Nanobody design against a DUF2262 domain-containing protein from Ruminococcus

Target sequence: MDKIRYNEEQEAFEISYEIWGKPVKVLFYMEDQQDIMDNISDIADKLGRVERNKSKLAEIIKRDGKYDKKKYPLLTSAQIEEIMEIESAFVDEDDDGLVLSISVSAKNGALGEGVMIELLGDGSIEVSCEGKIC

Starting nanobody, numbered sequentially along the chain: QVQLQESGGGLVQAGGSLRLSCAASGRPLRSLTLGWYRQAPGKERELVATITSKGTTNYADSVRGRFTIARDNAKNTVYLQMNSLNPEDTAVYYCNAYHGVFPPDSGFAYWGQGTQVTVSS

Structure prediction before any mutation:
């Protein structure tokens, strides 16, 4: 895990973390740097779960139908895994704890304008679409 | 899943004031950038005001000095105080919420259904 830096444009602290072979900027929408440090083990665990579970995340996107089924009716989870890339990543807090959110897209447009994957405080994963109505 | 509900709109005489509220359910607003937009008939939706999670505000030139955006994270609510209203302020007003890493018009933004403000001359 890289050194924490403050991103002036985003008004948030950030790190660089390698996910699926690429450096990804992870933004922290948390109270201050001490709050990040107090939660660093949970943050690292959630980031590690994303790093280790690309195939499982693709399976969830397929299962929940969060892709352009009309244009890509035969798309498999293995194909989703191959084409999906992280566009953004950030951590915030809800009443049940930290939430790590990543947005993913695909070059061929199969994931539309993108899919949001949220690792929730209770350990569950939720997937939502990007579009006119989500 | 976040649902946003605006309230406080209505009919008001020119020069009058209104206070709009937007309450969120499902998720706390405290980490989100909050905004008010408006759309008059036949026009594009336009920015009115935003307030970041850290409290930084931004206003459209047409409302600067007359409107004030404020957030109350404990009540999970964003407000728009509108003073010195004129007929050109007549529109449907929408609140939204989004993480600052996304454009406000992305599919990851949450939008309310809108509340009508009508300013009579």
């Amino acid at each position: 895990m890289d050194k924490i830096r403050y991103n002036e444009e985003q008004e948030a602290f950030e790190i660089s973390y390698e996910i699926w072979g690429k450096p990804v900027k992870v933004l922290f929408y948390m109270e201050d740097q001490q709050d990040i440090m107090d939660n660093i083990s949970d943050i690292a665990d959630k980031l590690g779960r994303v790093e280790r579970n690309k195939s499982k995340l693709a399976e969830i996107i397929k299962r929940d139908g969060k892709y352009d089924k009309k244009k890509y009716p035969l798309l498999t989870s293995a194909q989703i895994e191959e084409i999906m890339e992280i566009e953004s990543a950030f951590v915030d807090e809800d009443d049940d704890g930290l939430v790590l959110s990543i947005s993913v897209s695909a070059k061929n447009g199969a994931l539309g304008e993108g899919v949001m994957i949220e690792l929730l405080g209770d350990g569950s994963i939720e997937v939502s679409c990007e579009g006119k109505i989500c | 899943q976040v649902q946003l509900q605006e309230s406080g709109g209505g009919l008001v005489q020119a020069g009058g004031s209104l206070r709009l509220s937007c309450a969120a359910s499902g998720r706390p607003l405290r980490s989100l950038t909050l905004g008010w937009y408006r759309q008059a008939p036949g026009k594009e939706r336009e920015l009115v005001a935003t307030i970041t999670s850290k409290g930084t505000t931004n206003y459209a030139d047409s409302v600067r000095g007359r409107f004030t955006i404020a957030r109350d994270n404990a009540k999970n609510t964003v407000y728009l105080q509108m003073n010195s209203l004129n007929p050109e302020d007549t529109a449907v007003y929408y609140c939204n919420a989004y993480h600052g890493v996304f454009p406000p018009d992305s599919g990851f933004a949450y939008w309310g259904q809108g509340t009508q403000v009508t300013v009579s001359s």

The structures here are generated by a model, and every effect on binding is predicted from them rather than measured.

1. Mutating Arg30 to Leu in the nanobody's CDR1 lowers computed binding relative to the starting design. Arg30 donates a hydrogen bond to the backbone of target Glu93, within a run of acidic residues. Leucine has neither a side-chain donor nor a positive charge, so it is plausibly a poorer match for that surface. The variant has no reliable modelled pose, leaving the explanation tentative, and the starting design remains the current lead.

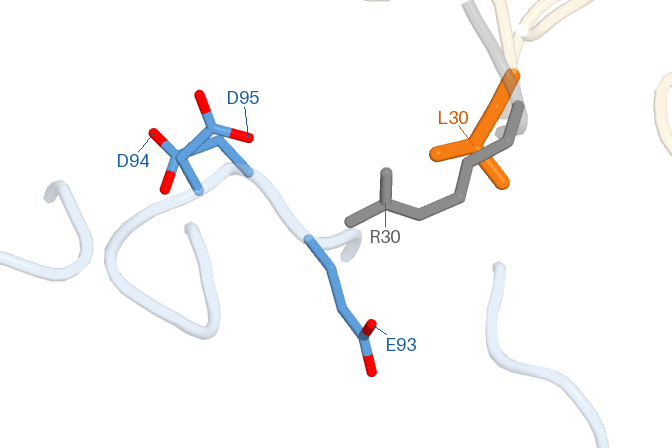
Arg30 to Leu near target Glu93, Asp94 and Asp95, with the old side chain in gray, the new one in orange and target residues in blue. Dashes in these pictures mark polar contacts in a single prediction; only those that persist from model to model count as bonds in the text.

2. Gly100 to Ser and Phe102 to Leu, made together in CDR3, are disfavored by the calculation. In the current lead, Gly100 only grazes target Gln10 and Tyr29, while Phe102 rests against target Phe90, Ser103 and Met116. Serine could restrict a backbone shape that glycine allows, and leucine gives up a flat aromatic face. The model cannot place this variant with confidence, and the loss cannot be assigned to either mutation alone. Neither is kept.

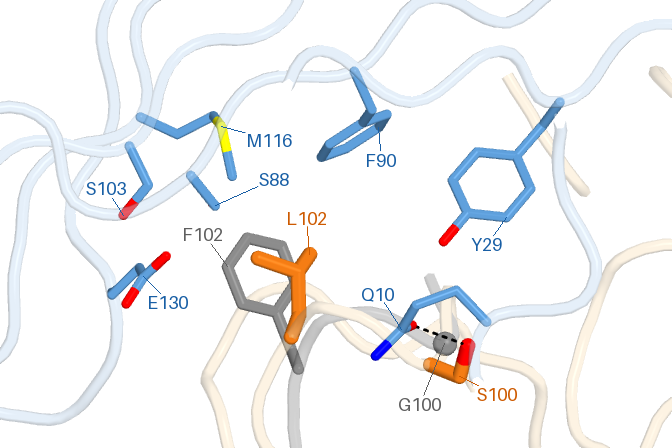
Gly100 to Ser and Phe102 to Leu, with target Gln10, Tyr29, Phe90, Ser103 and Met116 among the residues drawn.

3. His99 to Arg, also in CDR3, gives a predicted loss. The histidine lies against target Tyr29, Phe90 and Asp92 and hydrogen bonds to the aspartate. Arginine might seem a natural partner for Asp92, but a long, flexible chain may fit less well than a compact ring beside the target's aromatic residues. No dependable pose emerges to check this reading, and His99 stays.

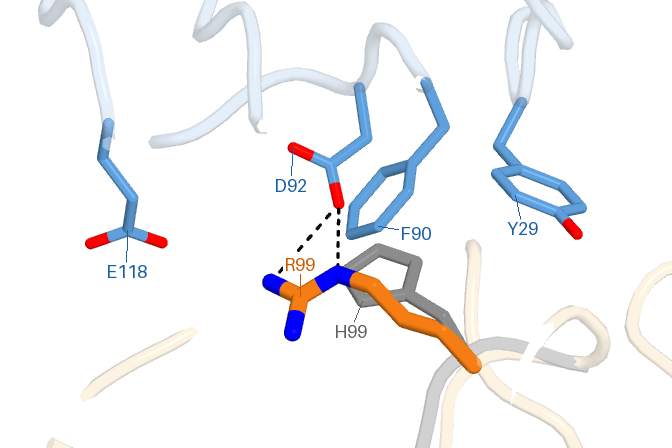
His99 to Arg among target Tyr29, Phe90, Asp92 and Glu118.

4. With Phe102 to Ile as the only mutation, computed binding goes down sharply. The CDR3 phenylalanine covers target Phe90, Ser103 and Met116, whereas the isoleucine variant has no trustworthy placement on the target. Isoleucine is hydrophobic too, but it is shorter and branches close to the backbone. Together with the leucine-containing variant, this suggests that the site needs the reach or flat shape of the ring, beyond simple hydrophobicity. Phe102 is retained.

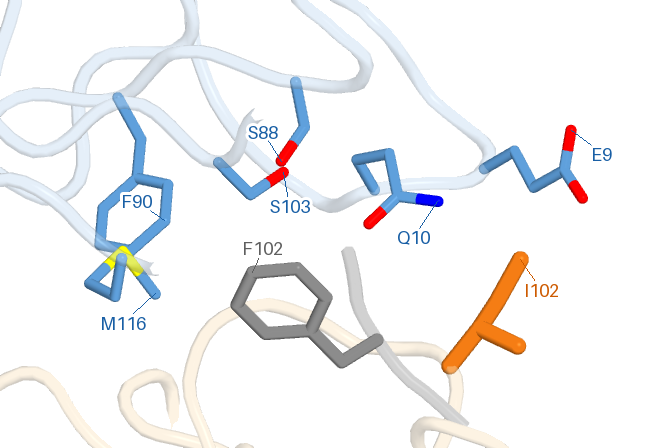
Phe102 to Ile, with the variant laid onto the earlier design's pose, near target Ser88, Phe90, Ser103 and Met116.

5. Ser106 to Phe in CDR3 is favored by the calculation. The serine only brushes target Glu130, while the phenylalanine leans against target Glu87, where a broad ring can cover the nonpolar part of a glutamate side chain. The rest of the loop adjusts as well. Binder Val101 picks up contact with target Gln10 and Glu11, giving up target Leu27 and its backbone hydrogen bond to target Tyr29. Binder Phe102 reaches target Glu9, and His99 loses its hydrogen bond to target Asp92, which is evidently dispensable. The predicted gain may reflect this reseating as much as the new ring contact. This variant becomes the current lead.

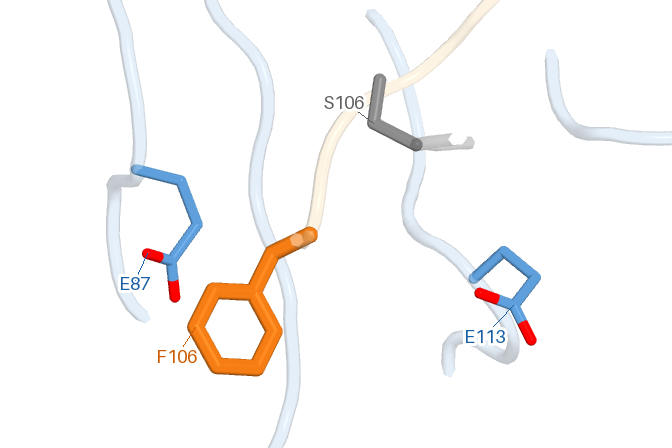
Ser106 to Phe near target Glu87 and Glu113, with the old binder laid onto the new pose.

6. Computed binding goes down when Pro28 is mutated to Tyr in CDR1. Proline sits against target Asp94, which the larger tyrosine hardly reaches. Its binder neighbors change partners: Arg27 trades a salt bridge with target Asp92 for one with Glu126, Arg30 swaps its hydrogen bond to the target's Glu93 backbone for a salt bridge with that residue, and Ser31 moves from target Asp92 to Tyr29. A reasonable inference is that proline's rigid backbone holds CDR1 in a better arrangement against the acidic patch. Pro28 stays.

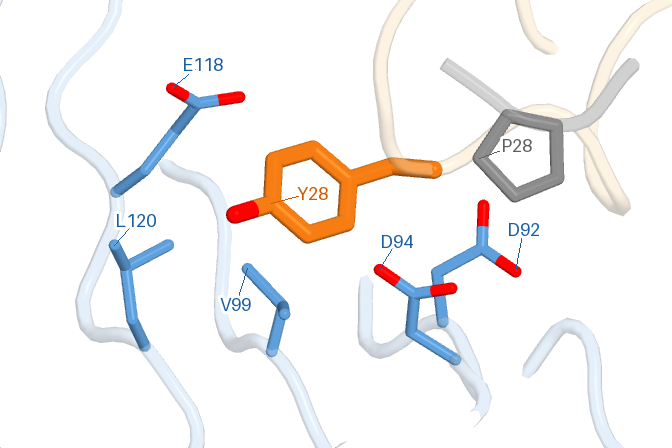
Pro28 to Tyr near target Asp92, Asp94, Val99, Glu118 and Leu120, with the old binder laid onto the new pose.

7. Ser53 to Trp in CDR2 gives a predicted gain. Serine makes only glancing contact with target Tyr29. Tryptophan spreads across target Glu11, Tyr29 and Met30 and hydrogen bonds to the Glu11 backbone. The indole seems well suited here because it combines a wide nonpolar face with an NH donor, using surface that the small serine leaves largely uncovered. Trp53 joins Phe106 in the current lead.

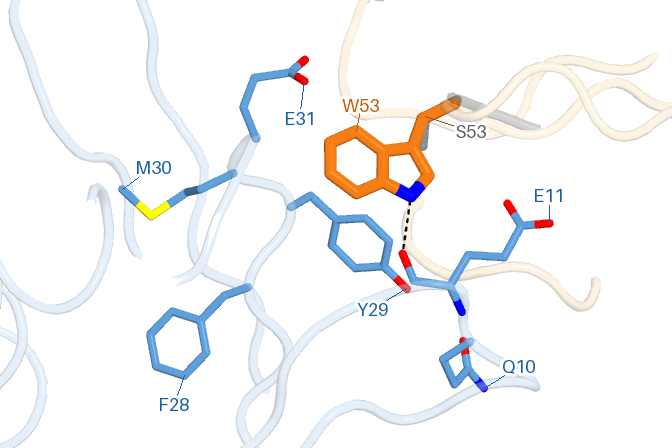
Ser53 to Trp, with target Glu11, Tyr29 and Met30 among the surrounding residues.

8. The calculation favors Tyr98 to Arg combined with Asp105 to Gly, both in CDR3. Neither position makes lasting contact with the target before or after mutation, so direct contacts do not explain the result. Elsewhere, binder His99 gains contact with target Ser101, and Phe102 settles against target Phe90 while leaving Glu9. Binder Val101 leaves target Glu11, and Gly107 loses a backbone hydrogen bond with target Glu113. Both mutations make the nanobody more positive, which may suit this acidic target, and glycine may let the loop relax. Their separate contributions are unknown, and both are carried forward.

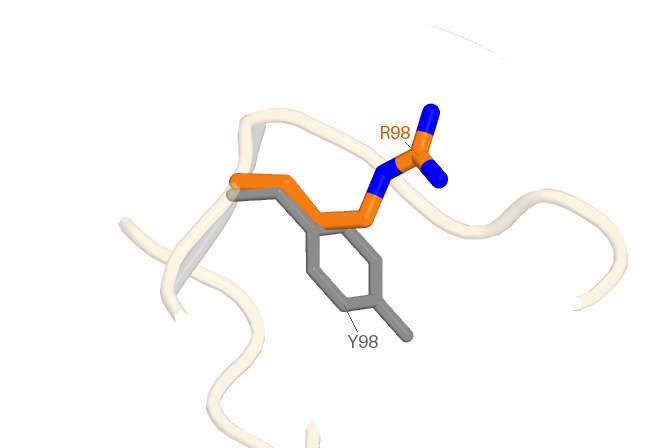
Tyr98 to Arg, with no target residue close enough to be drawn.

9. Thr52 to Asn in CDR2, paired with Val101 to Pro in CDR3, produces a large predicted loss. Asparagine preserves the threonine's hydrogen bond to target Glu11 but not its close packing. Val101 touches target Gln10 and hydrogen bonds to it through the backbone, whereas proline lies against target Leu27, Tyr29 and Phe90 and lacks that bond. Proline has no backbone NH and restricts loop shape, either of which could matter. Binder Gln1 also loses its hydrogen bonds to target Glu126 and Val127, and His99 leaves target Ser101. New packing by binder Ser31, Trp53 and Phe102 apparently fails to compensate, and both mutations are dropped.

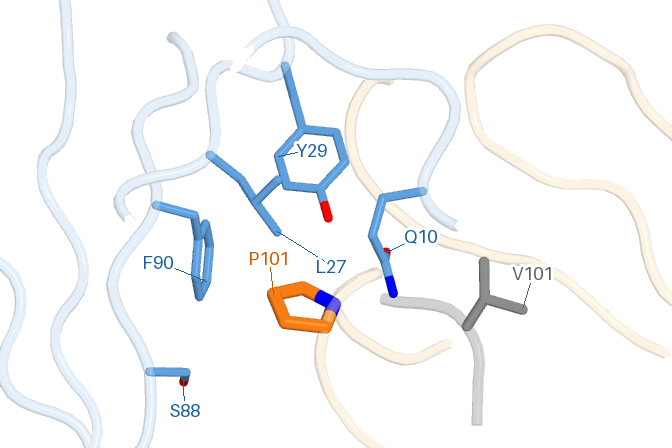
Val101 to Pro near target Gln10, Leu27, Tyr29, Ser88 and Phe90, with the old binder laid onto the new pose.

10. On its own, Thr52 to Asn is disfavored by the calculation, though less severely than the preceding pair. The hydrogen bond to target Glu11 again survives while the packing is lost, suggesting that threonine's branched shape and methyl group contribute alongside its hydroxyl. Binder Trp53 gains contacts with target Gln10 and Ala12, but Gln1 again releases target Glu126 and Val127, and His99 leaves target Ser101. Those distant losses therefore do not require Pro101, although the comparison implies that proline adds a penalty of its own. Thr52 is retained.

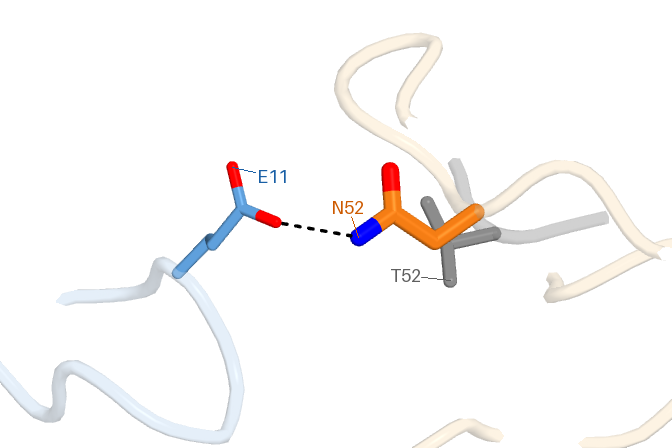
Thr52 to Asn beside target Glu11.

11. Combining Thr52 to Asn with Ala109 to Asn in CDR3 lowers computed binding against the current lead. Asn52 once more hydrogen bonds to target Glu11 without lying closely against it. Ala109 has no persistent target contact, and its replacement just skims target Glu130. Binder Arg30 forms a salt bridge with target Glu93, and Trp53 again reaches target Gln10 and Ala12, while Gln1 loses its hold on target Glu126, Val127 and Ser128. The result resembles that of Asn52 alone, so there is no clear sign that Asn109 helps or harms. Neither mutation is kept.

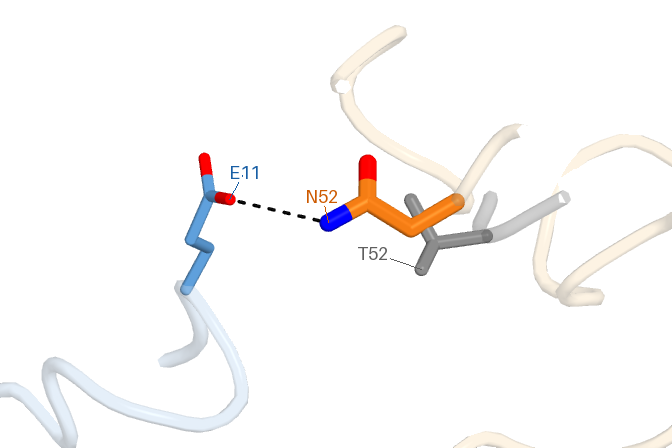
Thr52 to Asn in the double mutant, shown with target Glu11.

12. For Arg27 to Glu in CDR1, the calculation gives a large loss. Arginine forms salt bridges with target Asp92 and Glu118 and rests against target Val99. Glutamate forfeits those interactions and puts a negative charge close to Glu118. The whole pose shifts, with binder Pro28 leaving target Asp94 and Gln1 losing its hydrogen bonds to target Glu126 and Val127. Replacing attraction with repulsion is the likely cause, and it points to Arg27 as an anchor. The current lead is unchanged.

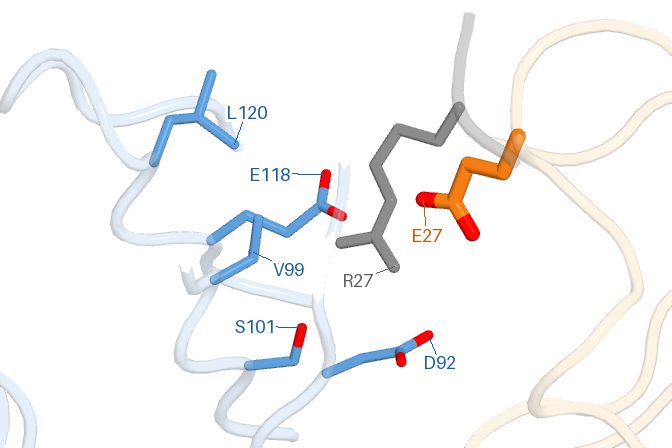
Arg27 to Glu among target Asp92, Val99, Ser101, Glu118 and Leu120.

13. Computed binding goes up with Thr56 to Arg in CDR2 and Val101 to Ile in CDR3. At position 56, a hydrogen bond to target Glu11 becomes a salt bridge. Isoleucine keeps the valine's backbone hydrogen bond and contact with target Gln10, and its extra carbon extends the packing to Glu11. Farther away, the backbone of binder Gln1 gains a hydrogen bond to target Glu118, and Arg27 adds a salt bridge with target Asp94. Both mutations plausibly improve the fit around Glu11, but neither is tested alone. The pair enters the current lead.

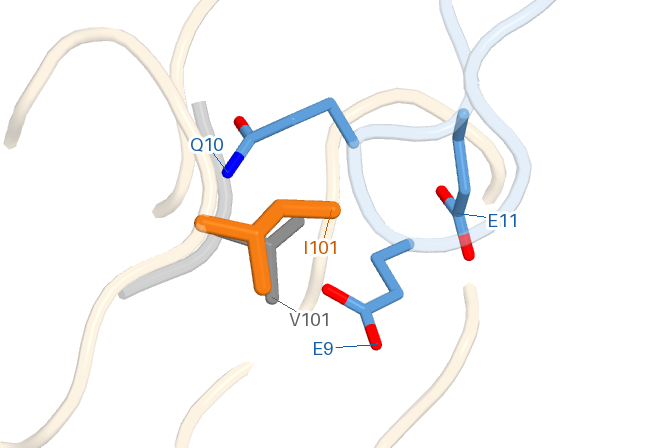
Val101 to Ile beside target Glu9, Gln10 and Glu11.

14. Lys54 to Arg in CDR2 is strongly disfavored by the calculation. Lysine lies against target Glu11. Arginine keeps that contact and adds hydrogen bonds to target Tyr6 and to the backbones of Glu11 and Glu31, so the local contacts do not explain the loss. At the other side of the interface, however, binder Gln1 loses its hydrogen bonds to target Glu118, Glu126 and Val127. Satisfying the arginine may tilt the nanobody at the expense of its N-terminal contacts. Lys54 stays.

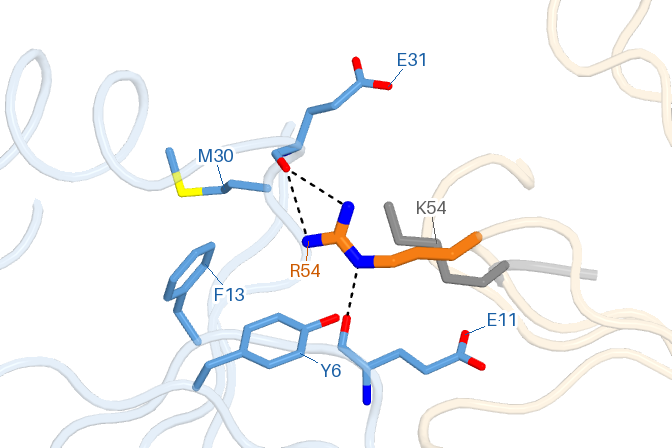
Lys54 to Arg among target Tyr6, Glu11, Phe13, Met30 and Glu31.

15. Arg30 to Lys in CDR1, together with Phe108 to Tyr in CDR3, brings a steep drop in computed binding. Arg30 has no regular target partner in the current lead, and lysine makes only faint contact with target Glu93. Phe108 nestles against target Val115, Met116, Ser128, Cys129 and Glu130, while tyrosine loses Val115 and Ser128. Binder Gln1 and Ala109 lose hydrogen bonds to target Val127 and Glu130, respectively, and His99 leaves target Met116. The added hydroxyl may keep the ring from seating fully, although a contribution from Lys30 cannot be excluded. Both mutations are dropped.

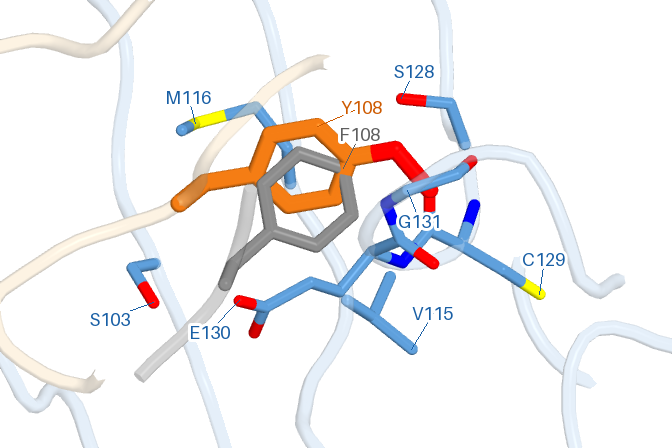
Phe108 to Tyr, with target Val115, Met116, Ser128, Cys129 and Glu130 among the residues drawn.

The best design overall is variant 13, which carries Ser53 to Trp, Thr56 to Arg, Tyr98 to Arg, Val101 to Ile, Asp105 to Gly and Ser106 to Phe. Its predicted binding is far better than that of the starting nanobody, and its interface is modelled with confidence.

Final sequence: QVQLQESGGGLVQAGGSLRLSCAASGRPLRSLTLGWYRQAPGKERELVATITWKGRTNYADSVRGRFTIARDNAKNTVYLQMNSLNPEDTAVYYCNARHGIFPPGFGFAYWGQGTQVTVSS

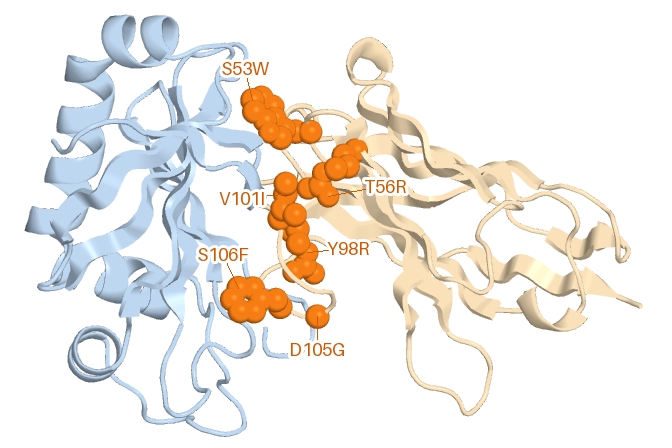
The whole final complex, with the target in pale blue, the nanobody in pale orange and the side chains that differ from the start as orange spheres.

For this target, the predictions favor positive charge at specific acidic sites and well-fitted rings on the strands between them. Binder Arg27 pairs with target Asp92, Asp94 and Glu118, with Pro28 apparently holding its loop in place. Around target Glu11, the favored CDR2 has a small, branched Thr52, a broad Trp53 that also covers target Tyr29 and Met30, Lys54, and a salt-bridging Arg56. In CDR3, Ile101 lies against target Gln10 and Glu11, His99 and Phe102 meet target Phe90, and Phe108 occupies the patch formed by target Val115, Met116 and Ser128 to Glu130. Phe106 and the Arg98 and Gly105 pair are favored too, though they are not among the main contacts in the final model and may act indirectly.

The predictions argue against an acidic residue at binder position 27, aliphatic replacements for Arg30 or Phe102, Tyr28, Asn52 and Pro101, and, less certainly, Tyr108. Arginine is not welcome everywhere, being disfavored at positions 54 and 99. Finally, binder Gln1 hydrogen bonds to target Glu118, Glu126 and Val127, and it loses some or all of that hold in several disfavored variants. The calculation appears to prefer mutations that improve their own site while leaving this end of the interface seated.